# Designing a nanobody against a Caenorhabditis ubiquitin-like protein

The target is a ubiquitin-like domain-containing protein from Caenorhabditis, possibly just one domain of it. The site spans several strands and neighbouring loops, with acidic side chains beside a hydrophobic patch.

Target sequence: MSTPVPSPMDPLNRIIINVEGLGNFAEKYLFHPDLSIAKLLIRVACDLGRPLEHLCFMFNGIVIEGTETPNELGIKYDDEIEVILIYKRPVAIK

Starting nanobody: QVQLQESGGGLVQAGGSLRLSCAASGQTGSINSMGWFRQAPGKEREFVALILRRNGETYYADSVQGRFTISRDNAETTVYLQMNSLKPEDTAVYYCAARAYRPGRPTSSKRYWGQGTQVTVSS

The two are predicted to dock like this:
């Protein structure tokens, strides 16, 4: 039995994605599963007050590169993404 | 379900070393990452180190980079944190953490925590 094909960008076709990490950070995001996940990661970075390049996001132990969609990653309603702070040192200027 | 047991904490002088261990039991085949977090009194819990099962890649908080090394045994059910050049600022309760698929939900994972082990670095 096949699932219905969702319409791209239908605002009623959104899922809840949980994002946890950085000690006590835990927030829920409503997100369209066919949008590039980079848009979610940018939102999370803004909420954390951290540059995106200081953060590493993972789903089920797989690093999220940012070009994927939730559907491509297999992220379902109420699933959890982990975020950790990895700090990237600025390039030293002589 | 996954259970985590830490060991190796204690009191050490600044500049010293400690090695923490964390043994996983239960449904350990479902683990996809293991690592360490710490919490000092009056502060939020913070990430320390992580190792991914898939490819063995390791990640460290900037404050411990170059001083701490996370590793695992061949069975990938025990992780270690070698902590060198310890500073008083490293004083905290260290928690082992694992992320593993939930029983009956093969596309979803949950973080599991150990009970914590105290590390105290005196000056």
């Amino acid at each position: 039995m096949s699932t219905p094909v969702p319409s791209p960008m239908d605002p009623l076709n959104r899922i809840i994605i949980n994002v946890e990490g950085l000690g006590n950070f835990a927030e829920k995001y409503l997100f369209h599963p066919d949008l590039s996940i980079a848009k979610l990661l940018i939102r999370v970075a803004c909420d954390l007050g951290r540059p995106l390049e200081h953060l590493c996001f993972m789903f089920n132990g797989i690093v999220i590169e940012g070009t994927e969609t939730p559907n491509e990653l297999g992220i379902k309603y109420d699933d959890e993404i982990e975020v950790i702070l990895i700090y990237k040192r600025p390039v030293a200027i002589k | 379900q996954v259970q985590l047991q830490e060991s190796g904490g204690g009191l050490v002088q600044a500049g010293g070393s400690l090695r923490l261990s964390c043994a996983a039991s239960g449904q350990t085949g479902s683990i996809n990452s293991m690592g360490w977090f710490r919490q000092a009194p009056g502060k939020e819990r913070e990430f320390v180190a992580l190792i991914l099962r898939r490819n063995g890649e390791t990640y460290y908080a900037d404050s411990v980079q170059g001083r701490f090394t996370i590793s695992r045994d061949n069975a990938e059910t025990t992780v270690y944190l070698q902590m060198n050049s310890l500073k008083p600022e490293d004083t905290a309760v260290y928690y082992c953490a694992a992320r593993a698929y939930r029983p009956g939900r093969p596309t979803s994972s949950k973080r599991y925590w150990g009970q914590g082990t105290q590390v105290t670095v005196s000056s």

All structures and binding outcomes here are computed, and none is measured. Numbering runs sequentially along each chain, without an antibody scheme. Substitutions are always in the binder, and each round is compared with the running best, initially the starting nanobody.

## CDR1, CDR3 and the acidic cluster

Round 1. What does R99K+R105S do in CDR3?

Prediction: Affinity falls. Binder R99 forms salt bridges with target E20, E80 and E82, while R105 only grazes target D79. The variant cannot be placed reliably. Lysine keeps the charge but may not span three carboxylates as arginine's broad guanidinium can, though R105S could also contribute.

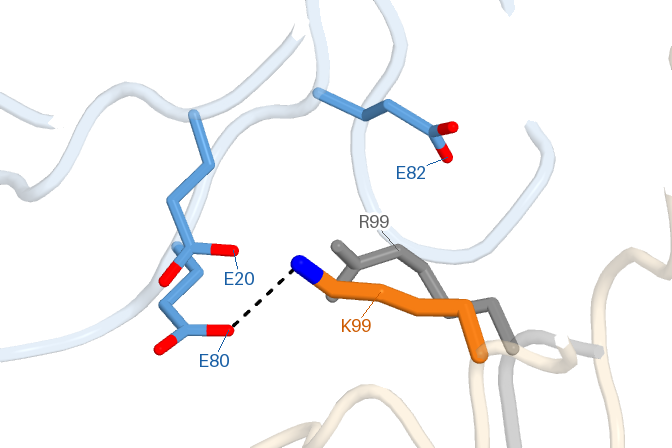
R99K beside target E20, E80 and E82, with the old side chain gray, the new one orange and target residues blue. These views use one predicted model apiece and draw its polar contacts as dashes; the text follows the consensus of the predictions, so the two can differ.

Round 2. How does N32D+R102Y, in CDR1 and CDR3, fare?

Prediction: The pair destabilizes the complex. Binder N32 lies against target N60 and G61, and R102 pairs with target E80. No dependable pose emerges, but adding an acid and removing a base plausibly suits this acidic surface poorly.

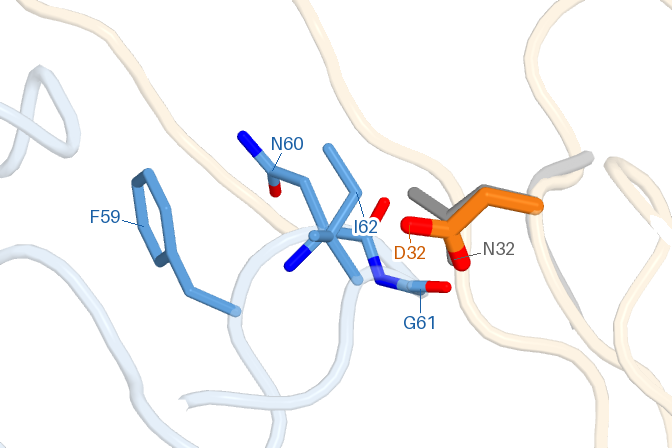
N32D near target F59, N60, G61 and I62, with the variant laid onto the earlier pose.

Round 3. What follows from N32V+K110T, also in CDR1 and CDR3?

Prediction: Affinity rises sharply. V32 keeps the contact with target N60 and G61, and T110 hydrogen-bonds to target E80, which lysine hardly reached. Binder F37 also meets target G23, and the S109 backbone gains a bond to target N60. A short hydroxyl side chain may fit better here than a long cation, although neither substitution is isolated. This becomes the running best.

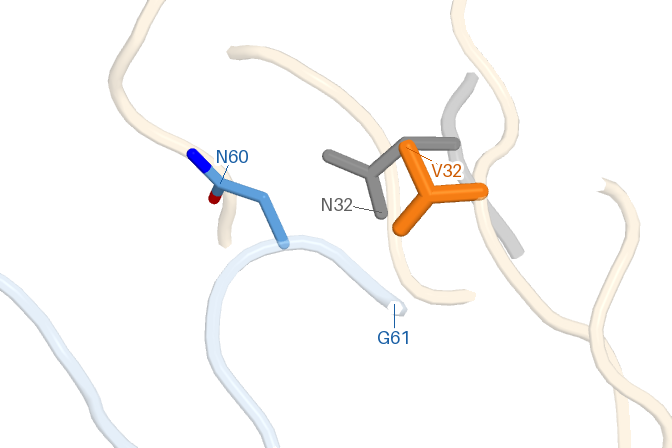
N32V beside target N60 and G61.

Round 4. What about R99L+S108T in CDR3?

Prediction: Affinity drops steeply, and the pose is uncertain. Leucine cannot replace R99's three salt bridges. Threonine retains the hydroxyl that binder S108 offers target D79, so the lost charge is the likelier cause.

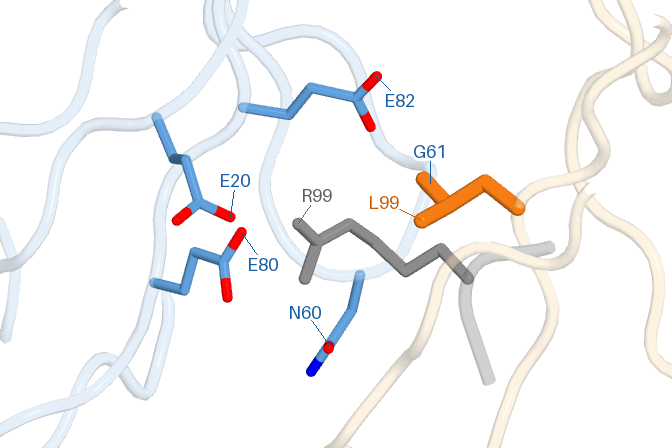
R99L with target E20, N60, G61, E80 and E82.

## The hydrophobic patch and its polar neighbours

Round 5. How does the CDR2 pair L50I+L52V compare?

Prediction: It strongly destabilizes the complex. L50 nestles against target M58 and I84, whereas I50 only brushes them and E82. V52 keeps leucine's contacts with target M58 and G61. Binder Y59 gains contact with M58, but T110 loses its bond to target E80. Branching nearer the backbone may spoil the fit.

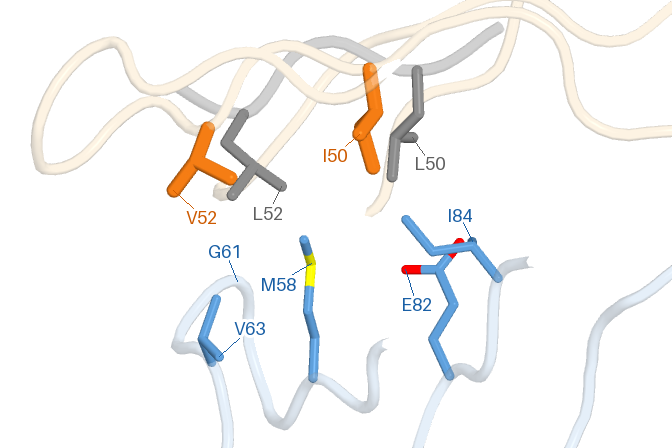
L50I+L52V with target M58, G61, V63, E82 and I84.

Round 6. What does L52I+R111Y, in CDR2 and CDR3, do?

Prediction: Affinity falls a long way, with no trustworthy pose. Tyrosine cannot reproduce R111's salt bridges to target E20 and E82, and isoleucine reshapes the side chain facing target M58 and G61. Either could matter.

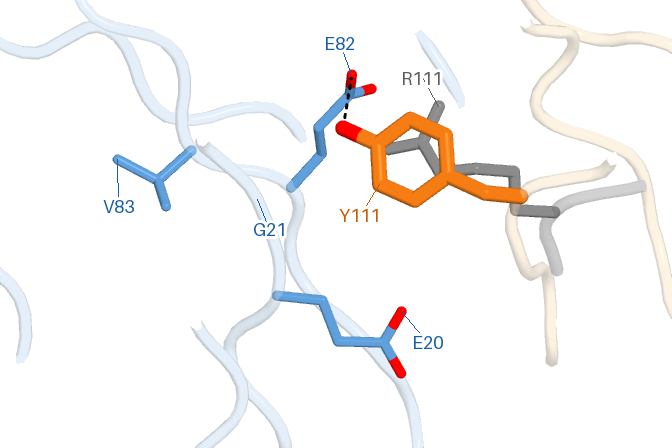
R111Y with target E20, G21, E82 and V83.

Round 7. And S109V+T110I in CDR3?

Prediction: The complex is greatly destabilized. Binder S109 bonds to target N60 through side chain and backbone, and T110 bonds to target E80. Both hydroxyls disappear, which may explain why the variant finds no clear placement.

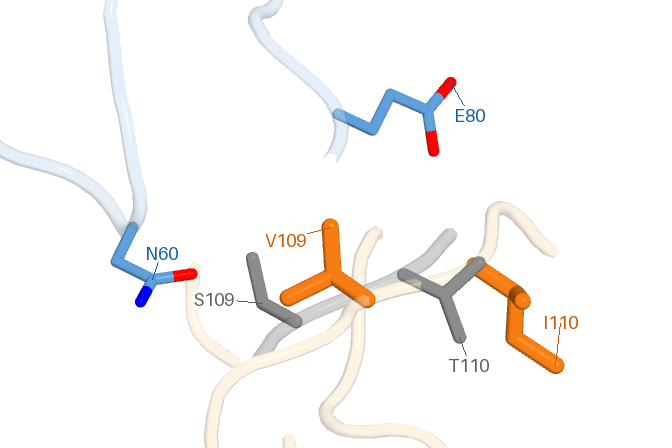
S109V+T110I beside target N60 and E80.

Round 8. What happens with the adjacent pair T107I+S108L?

Prediction: Affinity declines sharply, leaving the pose unresolved. Binder T107 bonds to target N60 through its backbone, which isoleucine could in principle still do. Leucine, however, has no hydroxyl to replace S108's bond to target D79.

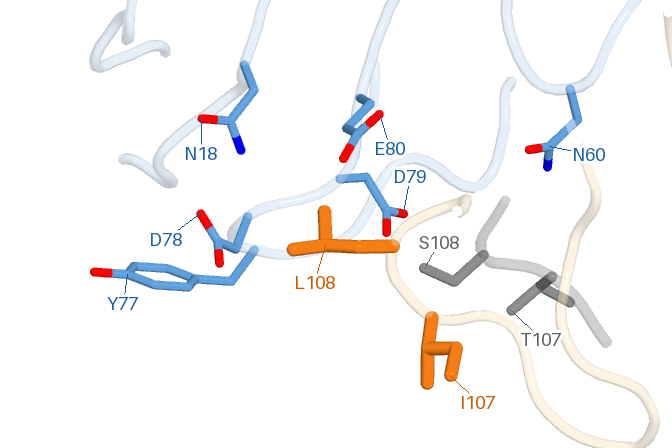
T107I+S108L laid onto the earlier pose, with target N18, N60, Y77, D78, D79 and E80.

Round 9. How does L50Y+S109D, in CDR2 and CDR3, perform?

Prediction: It destabilizes the complex severely, and no reliable pose remains. Tyrosine may crowd target M58 and I84, where leucine fits. Aspartate replaces the serine bonded to target N60, bringing negative charge toward an acidic region.

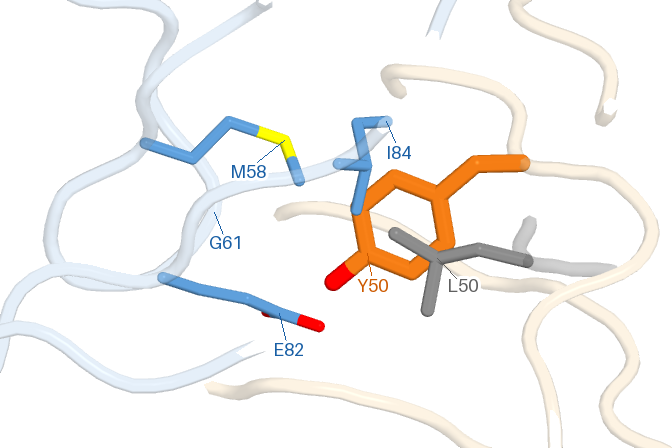
L50Y with target M58, G61, E82 and I84.

## The loops around target N60 and E80

Round 10. What does S33D+Y101S, in CDR1 and CDR3, bring?

Prediction: A large fall in affinity. Binder S33 skims target E82, so aspartate there could be repelled. Y101S removes the ring resting against target N60. Without a credible pose, both explanations are tentative.

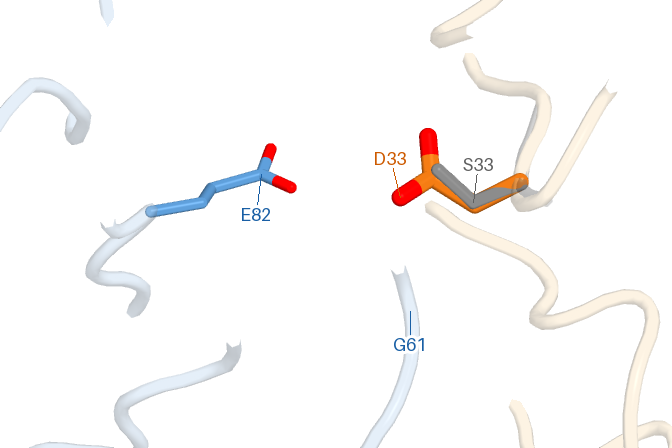
S33D near target G61 and E82, with the variant laid onto the earlier pose.

Round 11. What is the effect of T110H+R111H in CDR3?

Prediction: Affinity falls substantially. H110 scarcely reaches target E80, losing threonine's hydrogen bond. H111 contacts target E82 and hydrogen-bonds to it and E20, but the salt bridges are gone. Binder S108's bond to target D79 and the S109 backbone bond to target N60 also vanish. Mostly neutral histidine seems a poor stand-in for arginine here.

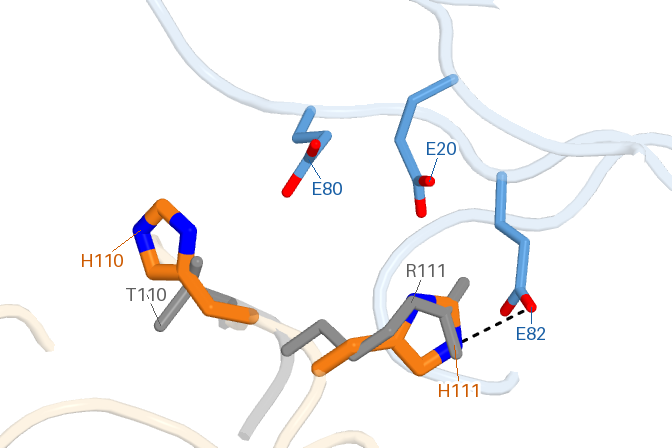
T110H+R111H with target E20, E80 and E82.

Round 12. How does G104D+T107N in CDR3 fare?

Prediction: It stabilizes the complex. Position 104 has no steady target contact before or after, and N107 keeps the backbone bond to target N60. The gain appears at binder R105, which now forms a salt bridge with target D79 and a hydrogen bond to the target Y77 backbone. One or both substitutions may reposition the loop. The running best now carries both.

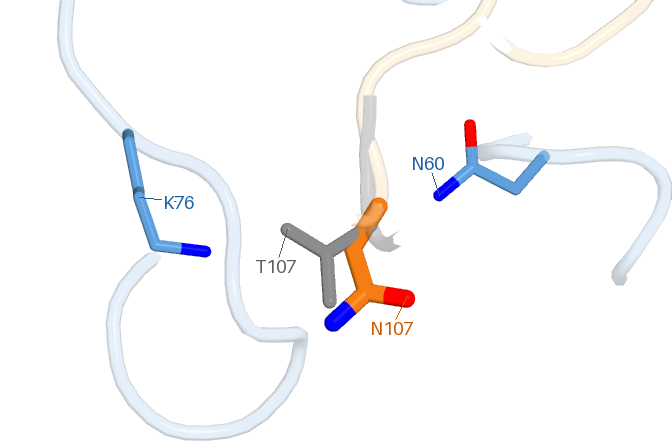
T107N with target N60 and K76.

Round 13. What about L52N+R102K, in CDR2 and CDR3?

Prediction: Affinity drops sharply. K102 preserves the salt bridge to target E80, while N52 trades packing against target M58 and G61 for a hydrogen bond to the G61 backbone. Binder V32 loses target G61, R45 loses its bond to the target G23 backbone, and S108 loses target D79. The new polar bond seems poor compensation for hydrophobic packing.

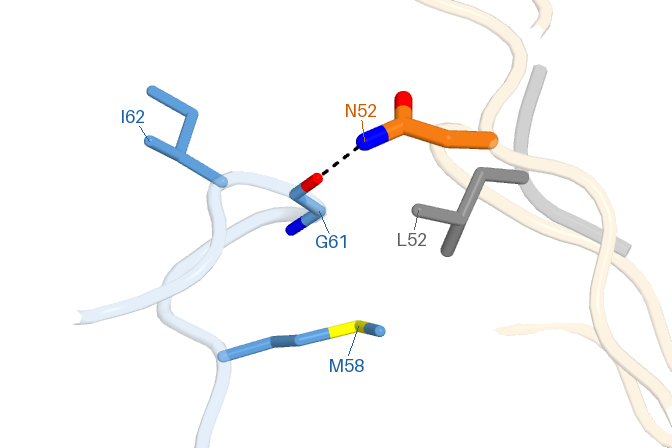
L52N with target M58, G61 and I62.

Round 14. What does R99S+S109N do in CDR3?

Prediction: The complex is heavily destabilized, and its geometry is unclear. Serine cannot bridge target E20, E80 and E82 as R99 does. Asparagine can hydrogen-bond, but may be too large for serine's place beside target N60.

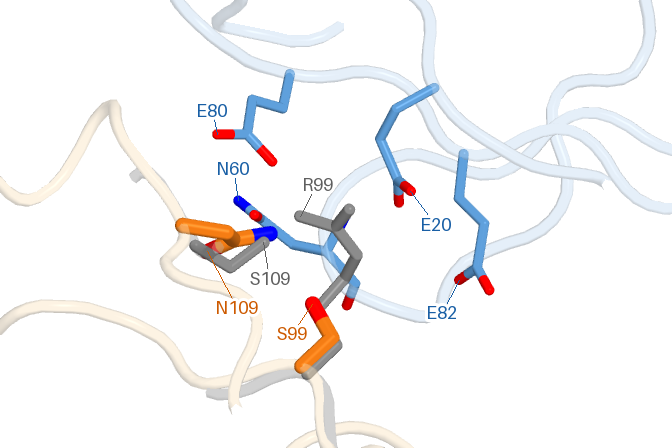
R99S+S109N laid onto the earlier pose, with target E20, N60, E80 and E82.

## The site's rim and the CDR2–CDR3 contacts

Round 15. How does R105Y+N107S in CDR3 compare?

Prediction: Affinity falls. S107 retains the backbone bond to target N60. Y105 only grazes target K76, Y77 and D79, giving up arginine's salt bridge and its bond to the Y77 backbone, which probably accounts for the decline.

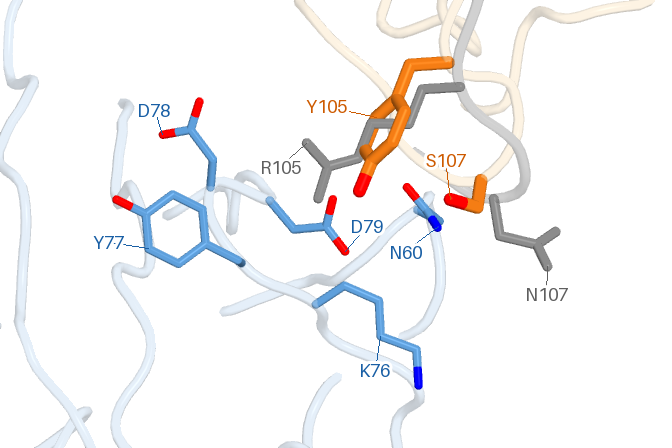
R105Y+N107S with target N60, K76, Y77, D78 and D79.

Round 16. What follows from E57R+Y101L, in CDR2 and CDR3?

Prediction: A steep loss of affinity, with no convincing pose. Binder E57 has no steady target contact, so contacts say little about its replacement. Leucine may fail to match Y101's flat ring against target N60.

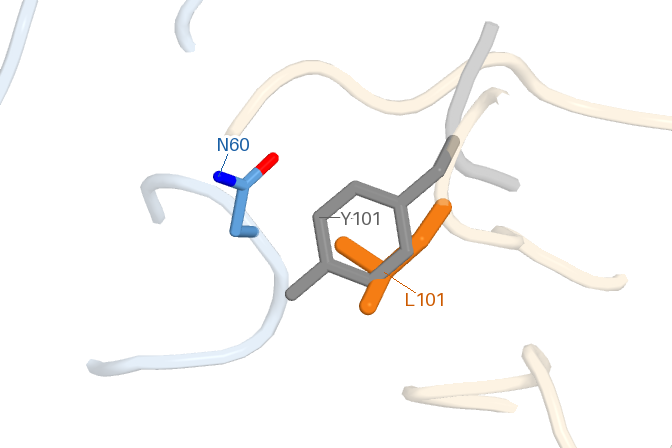
Y101L beside target N60.

Round 17. And L52V+S109Q, in CDR2 and CDR3?

Prediction: The pair greatly destabilizes the complex. Valine shortens the side chain facing target M58 and G61, and glutamine lengthens the one bonded to target N60. L52V still allows a pose in round 5 but none is clear here, casting some suspicion on S109Q.

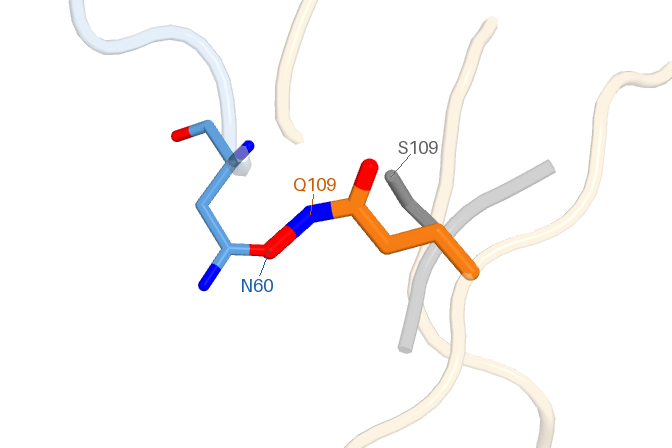
S109Q beside target N60.

## What this target wants

The overall best, from round 12, carries N32V+G104D+T107N+K110T. Its predicted affinity is far above the starting nanobody's, and its modelled interface is moderately confident.

Final nanobody: QVQLQESGGGLVQAGGSLRLSCAASGQTGSIVSMGWFRQAPGKEREFVALILRRNGETYYADSVQGRFTISRDNAETTVYLQMNSLKPEDTAVYYCAARAYRPDRPNSSTRYWGQGTQVTVSS

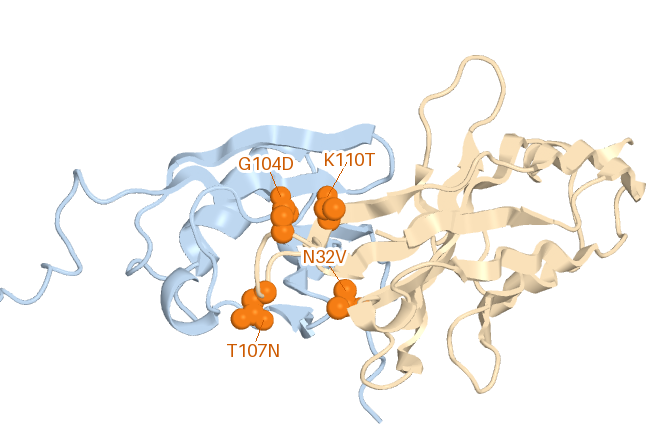
The whole final complex, with the target pale blue, the binder pale orange and side chains that differ from the start as orange spheres.

Because substitutions come in pairs, preferences at single positions are inferences. The predictions favor a positively charged CDR3: binder R99, R102 and R111 against target E20, E80 and E82, and R105 against target D79. They also favor small hydroxyl side chains at binder 108, 109 and 110, bonding to target D79, N60 and E80 respectively.

On the hydrophobic patch, they favor leucines at binder 50 and 52 over target M58, with V32 and Y101 against target N60. Framework residues extend the modelled interface: binder F37, E44, R45 and F47 meet target L22 to N24, and F47 also meets target I84. Binder D104 with N107 may help position R105.

The predictions argue against removing the arginines, adding acids at binder 32, 33 or 109, enlarging the small hydroxyl side chains, and replacing the CDR2 leucines or Y101, even with residues that look similar.